The target was a EutP/PduV family microcompartment system protein from Enterococcaceae.

Target sequence: MKRVILIGETGSGKTTLMQLLNEWEIKYHKTQQVYFTDNVIDTPGEFLENRFYYNALVSSAVGADCIALVQSITNRQNYFPPCFSSRFTKPMIGIITKTDLNYDQADLDLAEKRLRLAGAKKVFSLSTVNQEGVSALKNFLLTKDF

Starting binder: PSEDERKTAELRRELEEARRLREEPGDPGVDYVEKLSNDPRFSHLKVQAEAVREHIRKHPESKKKLIRFLLSLLIFRIQKLLEEIAKRQ

Computed backbone of the complex, before any changes:
């Protein structure tokens, strides 16, 4: 499975997503092997929100296979500048969360555009509440291939 | 034991200690990461340990959360190293 660092603002749903994916990993592998746990780590949202911590944020990806930029569909502020991926040596994906809440297609299109401009190669839309879209992310995470 | 068996045993002891320290996050956890960061396998963690200490200084209420994050990064690296050894076998 891929080892993933989640980057996103406070309140983007990163911690909930991390918990869901790590619990799923345990159930997926009946042996409960140590190497299949803790493959998803969220980063403190404060490290994205303050440029003082940028080097710490960048270096957190050294042990990862990919970086996931996490953005709530309800988020009004964009913390991911264009070409954000140039700061990292690992491939990048985008994850749009909270799609169980009310939004229109324009909100979804804007969130996807922002993530792709930041350098995300793939973008997933999901809800941890109703599990919609989570299977696609799980299938992507099961291999080391991009 | 082989060199790989010796490295695996060492990494498993470090993993167990990191998990134990994460259960009760405090200064011993930060000290442990800093100690291991003198090893080239973990030297990238020096930047995170410095950032975590500085952020705790400014926001003491976040201390446990930030120490858990730092130890989770250590665990992440140890598991990666164990996985690499297992692939050679």
């Amino acid at each position: 499975m891929k080892r993933v660092i989640l980057i996103g603002e406070t309140g983007s749903g990163k911690t909930t997503l991390m918990q869901l994916l790590n619990e799923w990993e345990i159930k997926y592998h009946k042996t409960q092997q140590v190497y299949f746990t803790d493959n998803v780590i969220d980063t403190p949202g404060e490290f994205l929100e303050n440029r003082f911590y940028y080097n710490a944020l960048v270096s957190s990806a050294v042990g990862a296979d990919c970086i996931a930029l996490v953005q709530s569909i309800t988020n009004r502020q964009n913390y991911f500048p264009p070409c954000f991926s140039s700061r990292f040596t690992k491939p990048m994906i985008g994850i749009i969360t909270k799609t169980d809440l009310n939004y229109d297609q324009a909100d979804l299109d804007l969130a996807e555009k922002r993530l792709r401009l930041a350098g995300a190669k793939k973008v997933f839309s999901l809800s941890t509440v109703n599990q919609e879209g989570v299977s696609a992310l799980k299938n992507f995470l099961l291999t080391k291939d991009f | 034991p082989s060199e790989d068996e010796r490295k695996t045993a060492e990494l498993r002891r470090e993993l167990e200690e990191a998990r134990r320290l994460r259960e009760e996050p405090g200064d011993p956890g930060v000290d442990y990461v800093e100690k291991l960061s003198n090893d080239p396998r973990f030297s990238h963690l020096k930047v995170q340990a410095e950032a975590v200490r500085e952020h705790i200084r400014k926001h003491p209420e976040s201390k446990k959360k930030l120490i858990r994050f730092l130890l989770s990064l250590l665990i992440f690296r140890i598991q990666k190293l164990l996985e690499e050894i297992a692939k050679r076998q």

All structures and effects on binding here are a model's predictions, presumably reasonable but never measured.

Round 1 swapped F to H at binder position 76, in helix 4, where F had rested against target R3, I5, N39, I41, G63 and A64. With this swap applied, predicted binding was roughly maintained, and the starting design remained the current lead. H76 touched target R3, I41 and G63 and hydrogen-bonded to the backbone of D38 and N39, perhaps offsetting lost nonpolar contact.

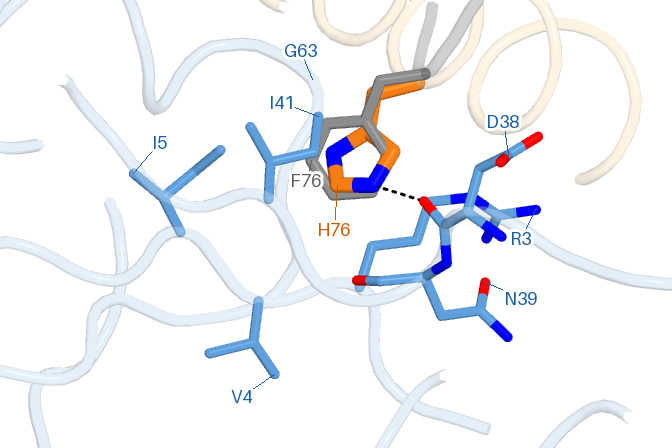
F to H at position 76, with the old side chain gray, the new one orange, and target residues including D38, N39 and I41 blue. These views use one predicted model apiece and draw its polar contacts as dashes; some don't hold up in repeat predictions, and the text doesn't count them.

Round 2 swapped S to L at position 72, in helix 4, where S had touched target I41. The L form was predicted to perform far worse than the current lead. The model could not place it reliably, possibly because leucine needed more room than the site offered.

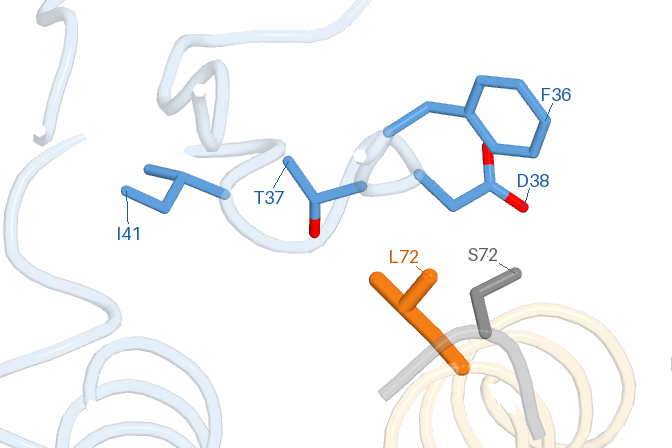
S to L at position 72, with target F36, T37, D38 and I41.

Round 3 swapped F to M at position 76, replacing the ring that lay against the target patch around I5 and I41. This rendered the binder stickier in the model, and the variant became the current lead. M76 kept all the ring's contacts except target N39, while binder K80 reached target G63 and neared the like-charged K90. A flexible nonpolar chain may have fitted the patch better than a rigid ring.

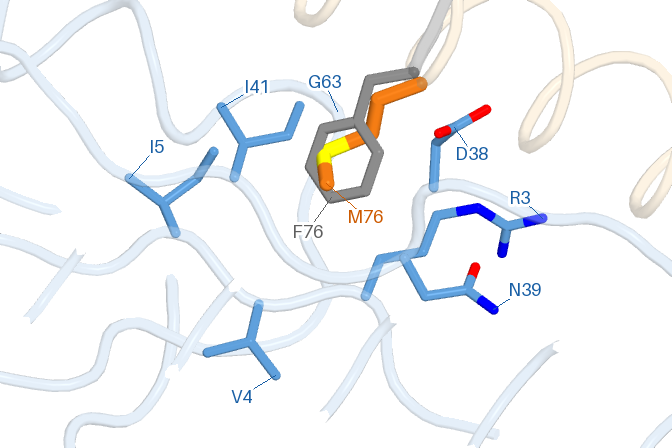
F to M at position 76, with target R3, I5, I41 and G63.

Round 4 made two swaps in helix 4, L to N at position 73 and M to Y at position 76. L73 had touched target I41 and S60, and M76 target R3, I5, I41, G63 and A64. Together they pushed predicted binding sharply downward. N73 only hydrogen-bonded to target S60, Y76 lost target G63 and A64, and binder F69 left target I41. Poorer nonpolar packing was a plausible cause, though neither swap could be singled out.

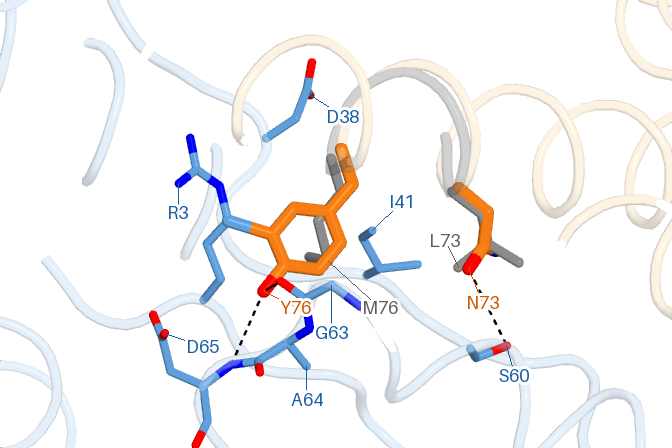
L to N at position 73 and M to Y at position 76, with target R3, I41 and S60.

Round 5 swapped R to N at position 22, in helix 1, and E to W at position 83, in helix 4. R22 had formed a salt bridge with target D38, and E83 with target R3 and K144. The variant's predicted engagement faded steeply. No dependable bound arrangement emerged, and losing either charged partner, or adding tryptophan's bulk, could have been responsible.

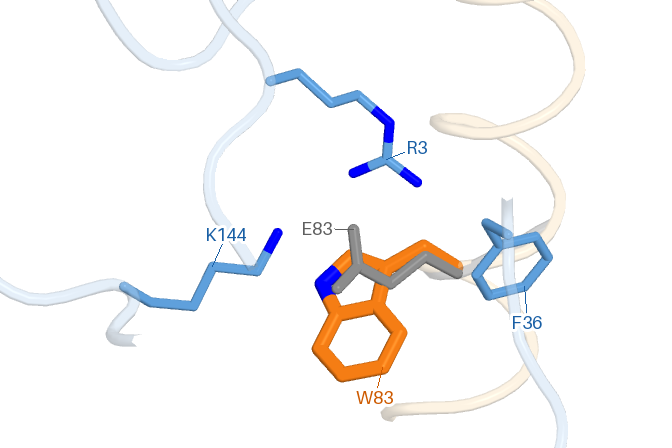
E to W at position 83, laid onto the earlier design's pose, with target R3, F36 and K144.

Round 6 swapped V to H at position 47, in helix 3, where V had lain against target N55 and A56. The variant was a worse predicted binder than the current lead. H47 found no lasting contact, and binder A51 lost target F47 and Y53, suggesting that the larger, polar ring unsettled this stretch of helix.

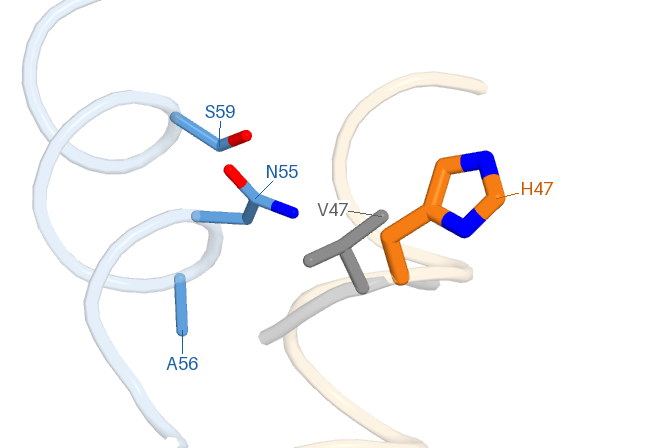
V to H at position 47, with target N55, A56 and S59.

Round 7 swapped S to T at position 72, where S had sat against target I41. With T in place, predicted binding was greatly reduced. The binder's placement was uncertain, leaving no contacts to explain this. Since threonine adds only a methyl group, this and the leucine result suggested a very tight space.

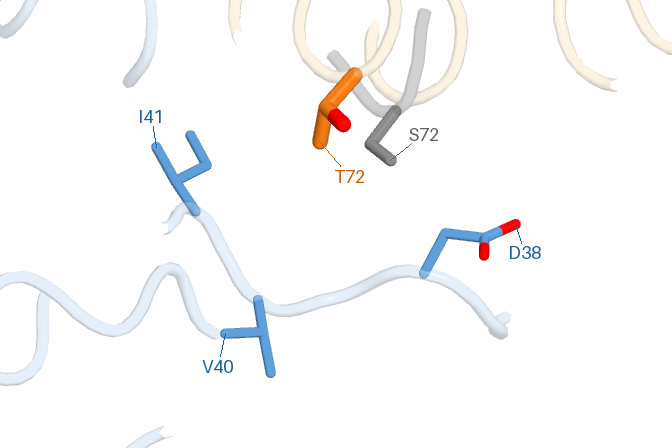
S to T at position 72, with target D38, V40 and I41.

Round 8 swapped M to I at position 76, where M had spanned target R3, I5, I41, G63 and A64. The I form performed worse than the current lead in the model. I76 missed target I5 and A64, and binder E83 lost its salt bridge to target K144. The shorter, branched chain probably lacked methionine's reach.

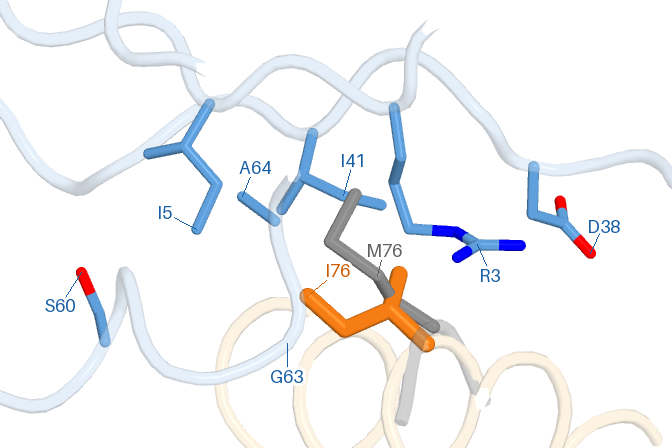
M to I at position 76, with target R3, I5, I41 and A64.

Round 9 paired R to N at position 22 with A to L at position 51, in helix 3. R22 had bridged to target D38, and A51 had nestled against target F47 and Y53. The pair left the modelled binder far less sticky. N22 held no contact, L51 met target A56 instead of the rings, and binder V47 lost target N55 and A56. Crowding, the missing salt bridge or both may have been to blame.

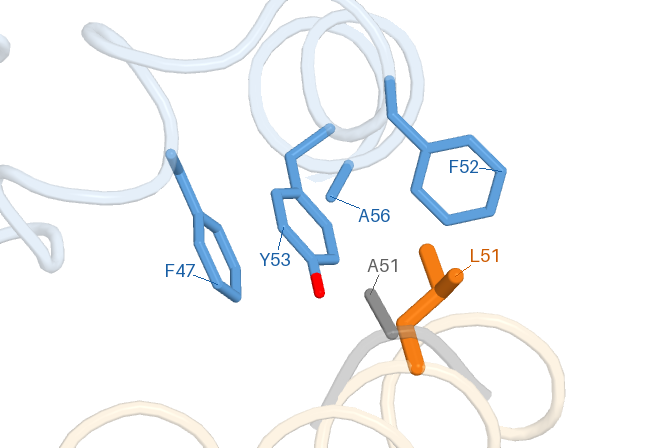
A to L at position 51, with target F47, F52, Y53 and A56.

Round 10 swapped M to N at position 76, where M had covered the target patch that includes I5, G63 and A64. Basically, this pushed predicted binding downward. N76 kept target R3 and I41 and hydrogen-bonded to the D38 backbone, which apparently did not repay the lost packing.

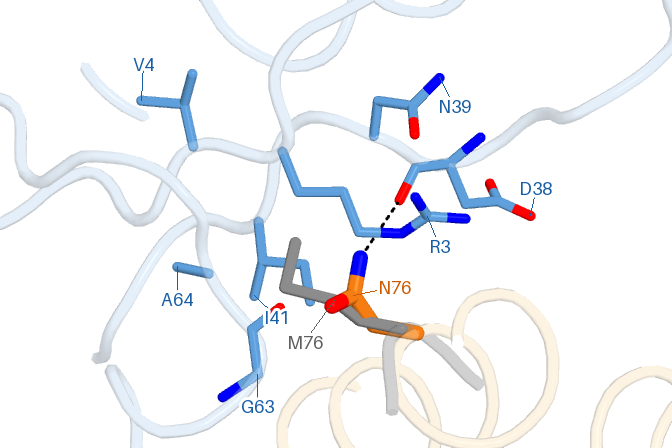
M to N at position 76, with target R3, D38 and I41.

Round 11 swapped S to K at position 62, in a loop, where S had made no consistent target contact. The variant's predicted engagement intensified, and it became the current lead. K62 formed a salt bridge with target E46, which likely outweighed binder V47 leaving target A56 and binder Q79 leaving target F36.

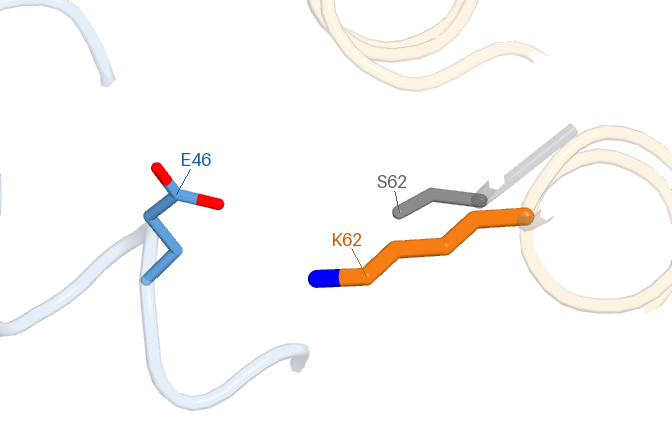
S to K at position 62, with target E46.

Round 12 swapped L to V at position 66 and Q to V at position 79, both in helix 4. L66 had touched target P44, and Q79 had made a backbone hydrogen bond to target R3. The variant was a far worse predicted binder than the current lead. The pose shifted, placing V66 on target F47 and Y53 and V79 on target V34, while binder Q48 lost its hydrogen bonds to target A56 and S59. Either original residue may have helped keep the binder aligned.

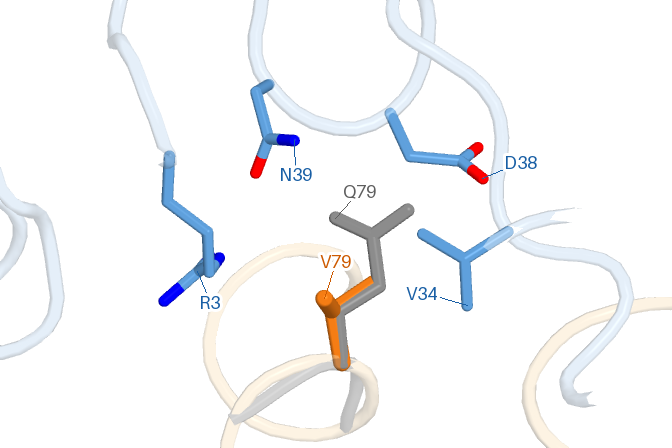
Q to V at position 79, with the old binder laid onto the new pose, beside target R3, V34, D38 and N39.

Round 13 swapped R to K at position 19, in helix 1, and Q to V at position 48, in helix 3. R19 had only grazed target F36, while Q48 had touched target A56 and S60 and hydrogen-bonded to S59 and the A56 backbone. With both applied, predicted binding was enhanced, and the variant became the current lead. K19 held no contact, V48 sat against target A56 and S59, and binder Q79 and E83 gained target F36. Compact packing at 48 may have helped, though this round alone could not separate the swaps.

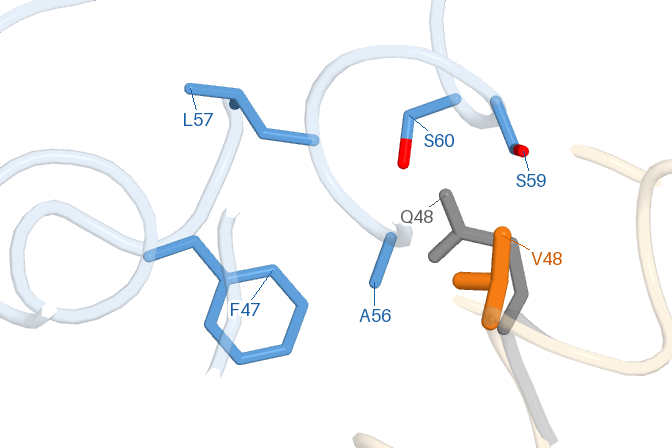
Q to V at position 48, with target A56, S59 and S60.

Round 14 swapped V to R at position 48, where V had rested on target A56 and S59. The R form was predicted to perform far worse than the current lead. It had no trustworthy docking position, perhaps because a long, charged chain could not be buried there.

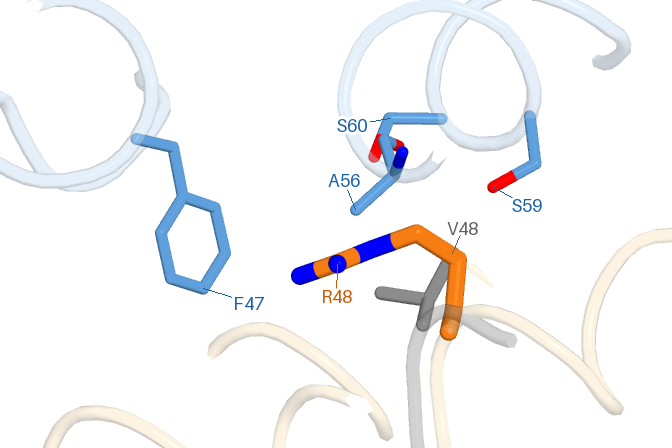
V to R at position 48, with target F47, A56, S59 and S60.

Round 15 swapped F to I at position 69, in helix 4, where F had stretched across target I41, D42, T43 and P44. This rendered the binder less sticky in the model. I69 reached only target P44, so the broad ring was probably needed to cover that segment.

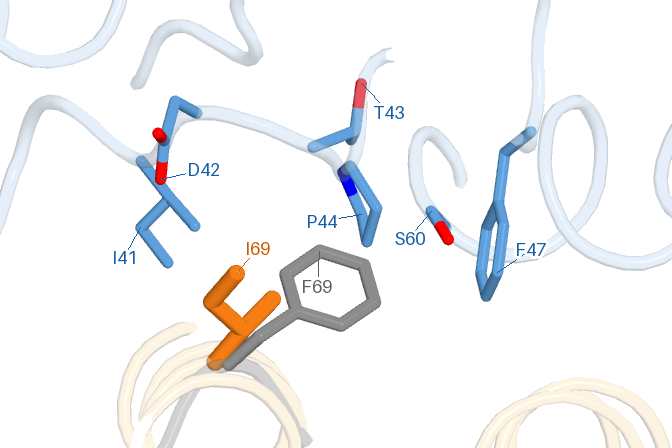
F to I at position 69, with target I41, D42, T43 and P44.

Round 16 swapped L to Y at position 73 and L to T at position 82, both in helix 4. L73 had touched target I41 and S60, and L82 target F36. The pair drove predicted binding far downward. Y73 kept target S60 and hydrogen-bonded to the S59 backbone but lost I41, and T82 let go of target F36. Either loss of nonpolar contact could have mattered.

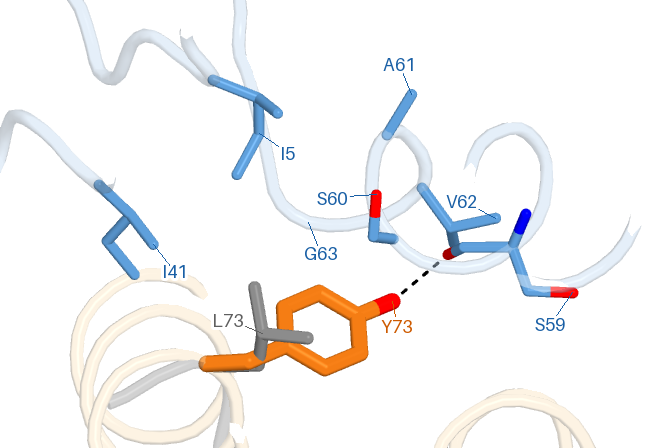
L to Y at position 73, with target I41, S59 and S60.

Round 17 swapped E to H at position 54, in helix 3, where E had leaned on target F52. Predicted engagement remained about steady, and the swap was not kept. H54 touched both target F52 and Y53, and the even result suggested that negative charge mattered little here.

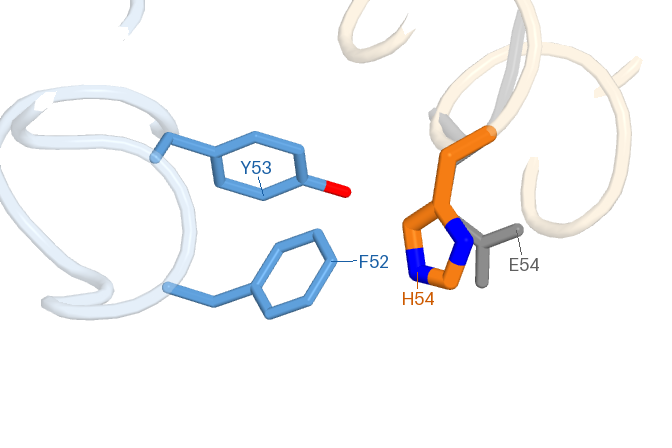
E to H at position 54, with target F52 and Y53.

Round 18 swapped K to R at position 19, where K had made no lasting contact. The variant was about as good a predicted binder as the current lead, which stayed in place. R19 found no stable partner either, and binder E83 lost target F36. Because this undid half of round 13 at no clear cost, it pointed to V48 as the source of that gain.

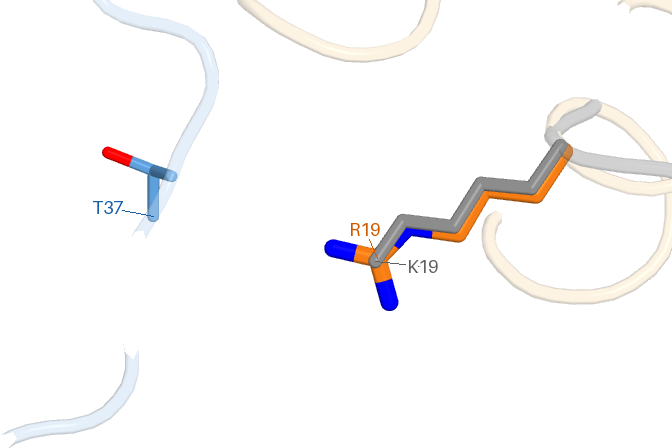
K to R at position 19, with target T37.

Round 19 swapped H to F at position 44, in helix 3, and L to V at position 73. H44 had touched target V62, and L73 target I41 and S60. With both applied, predicted binding was roughly maintained, and neither was kept. F44 added target S59, while V73 retained only target S60. A gain and a loss may have cancelled, or both swaps may have been neutral.

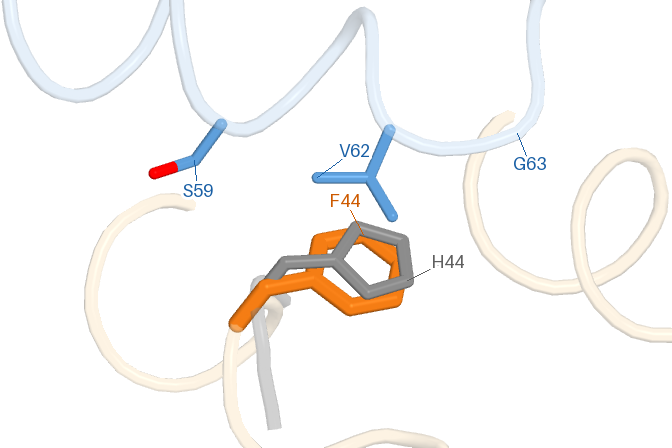
H to F at position 44, with target S59, V62 and G63.

The best design overall came from round 13 and was predicted to bind far better than the start. It carried R to K at position 19, Q to V at position 48, S to K at position 62 and F to M at position 76.

Final binder: PSEDERKTAELRRELEEAKRLREEPGDPGVDYVEKLSNDPRFSHLKVVAEAVREHIRKHPEKKKKLIRFLLSLLIMRIQKLLEEIAKRQ

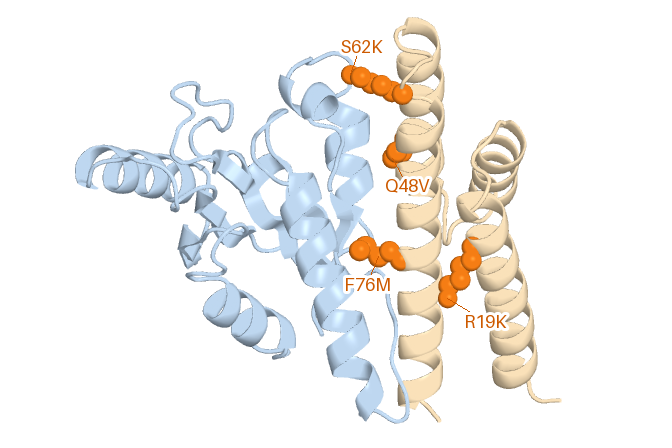
The whole final complex, with the target pale blue, the binder pale orange and side chains that differ from the start as orange spheres.

The predictions favored an interface carried by binder helices 3 and 4. In helix 4, they preferred a long, flexible, nonpolar M at 76 against target I5 and I41, a broad F at 69 along target I41 to P44, and a small S at 72. In helix 3, they preferred compact V at 47 and 48, near target N55, A56 and S59. A positive K at loop position 62 suited target E46, while binder positions 19 and 54 tolerated the changes tried.

Paired swaps gave less certain support for keeping the binder's small A51, its L66, Q79 and L82, an aliphatic residue at 73, and the salt bridges from R22 and E83. The predictions argued against extra bulk at 72, H at 47, R at 48 and shorter side chains at 69 or 76, and gave no reason to trade nonpolar packing for added hydrogen bonds.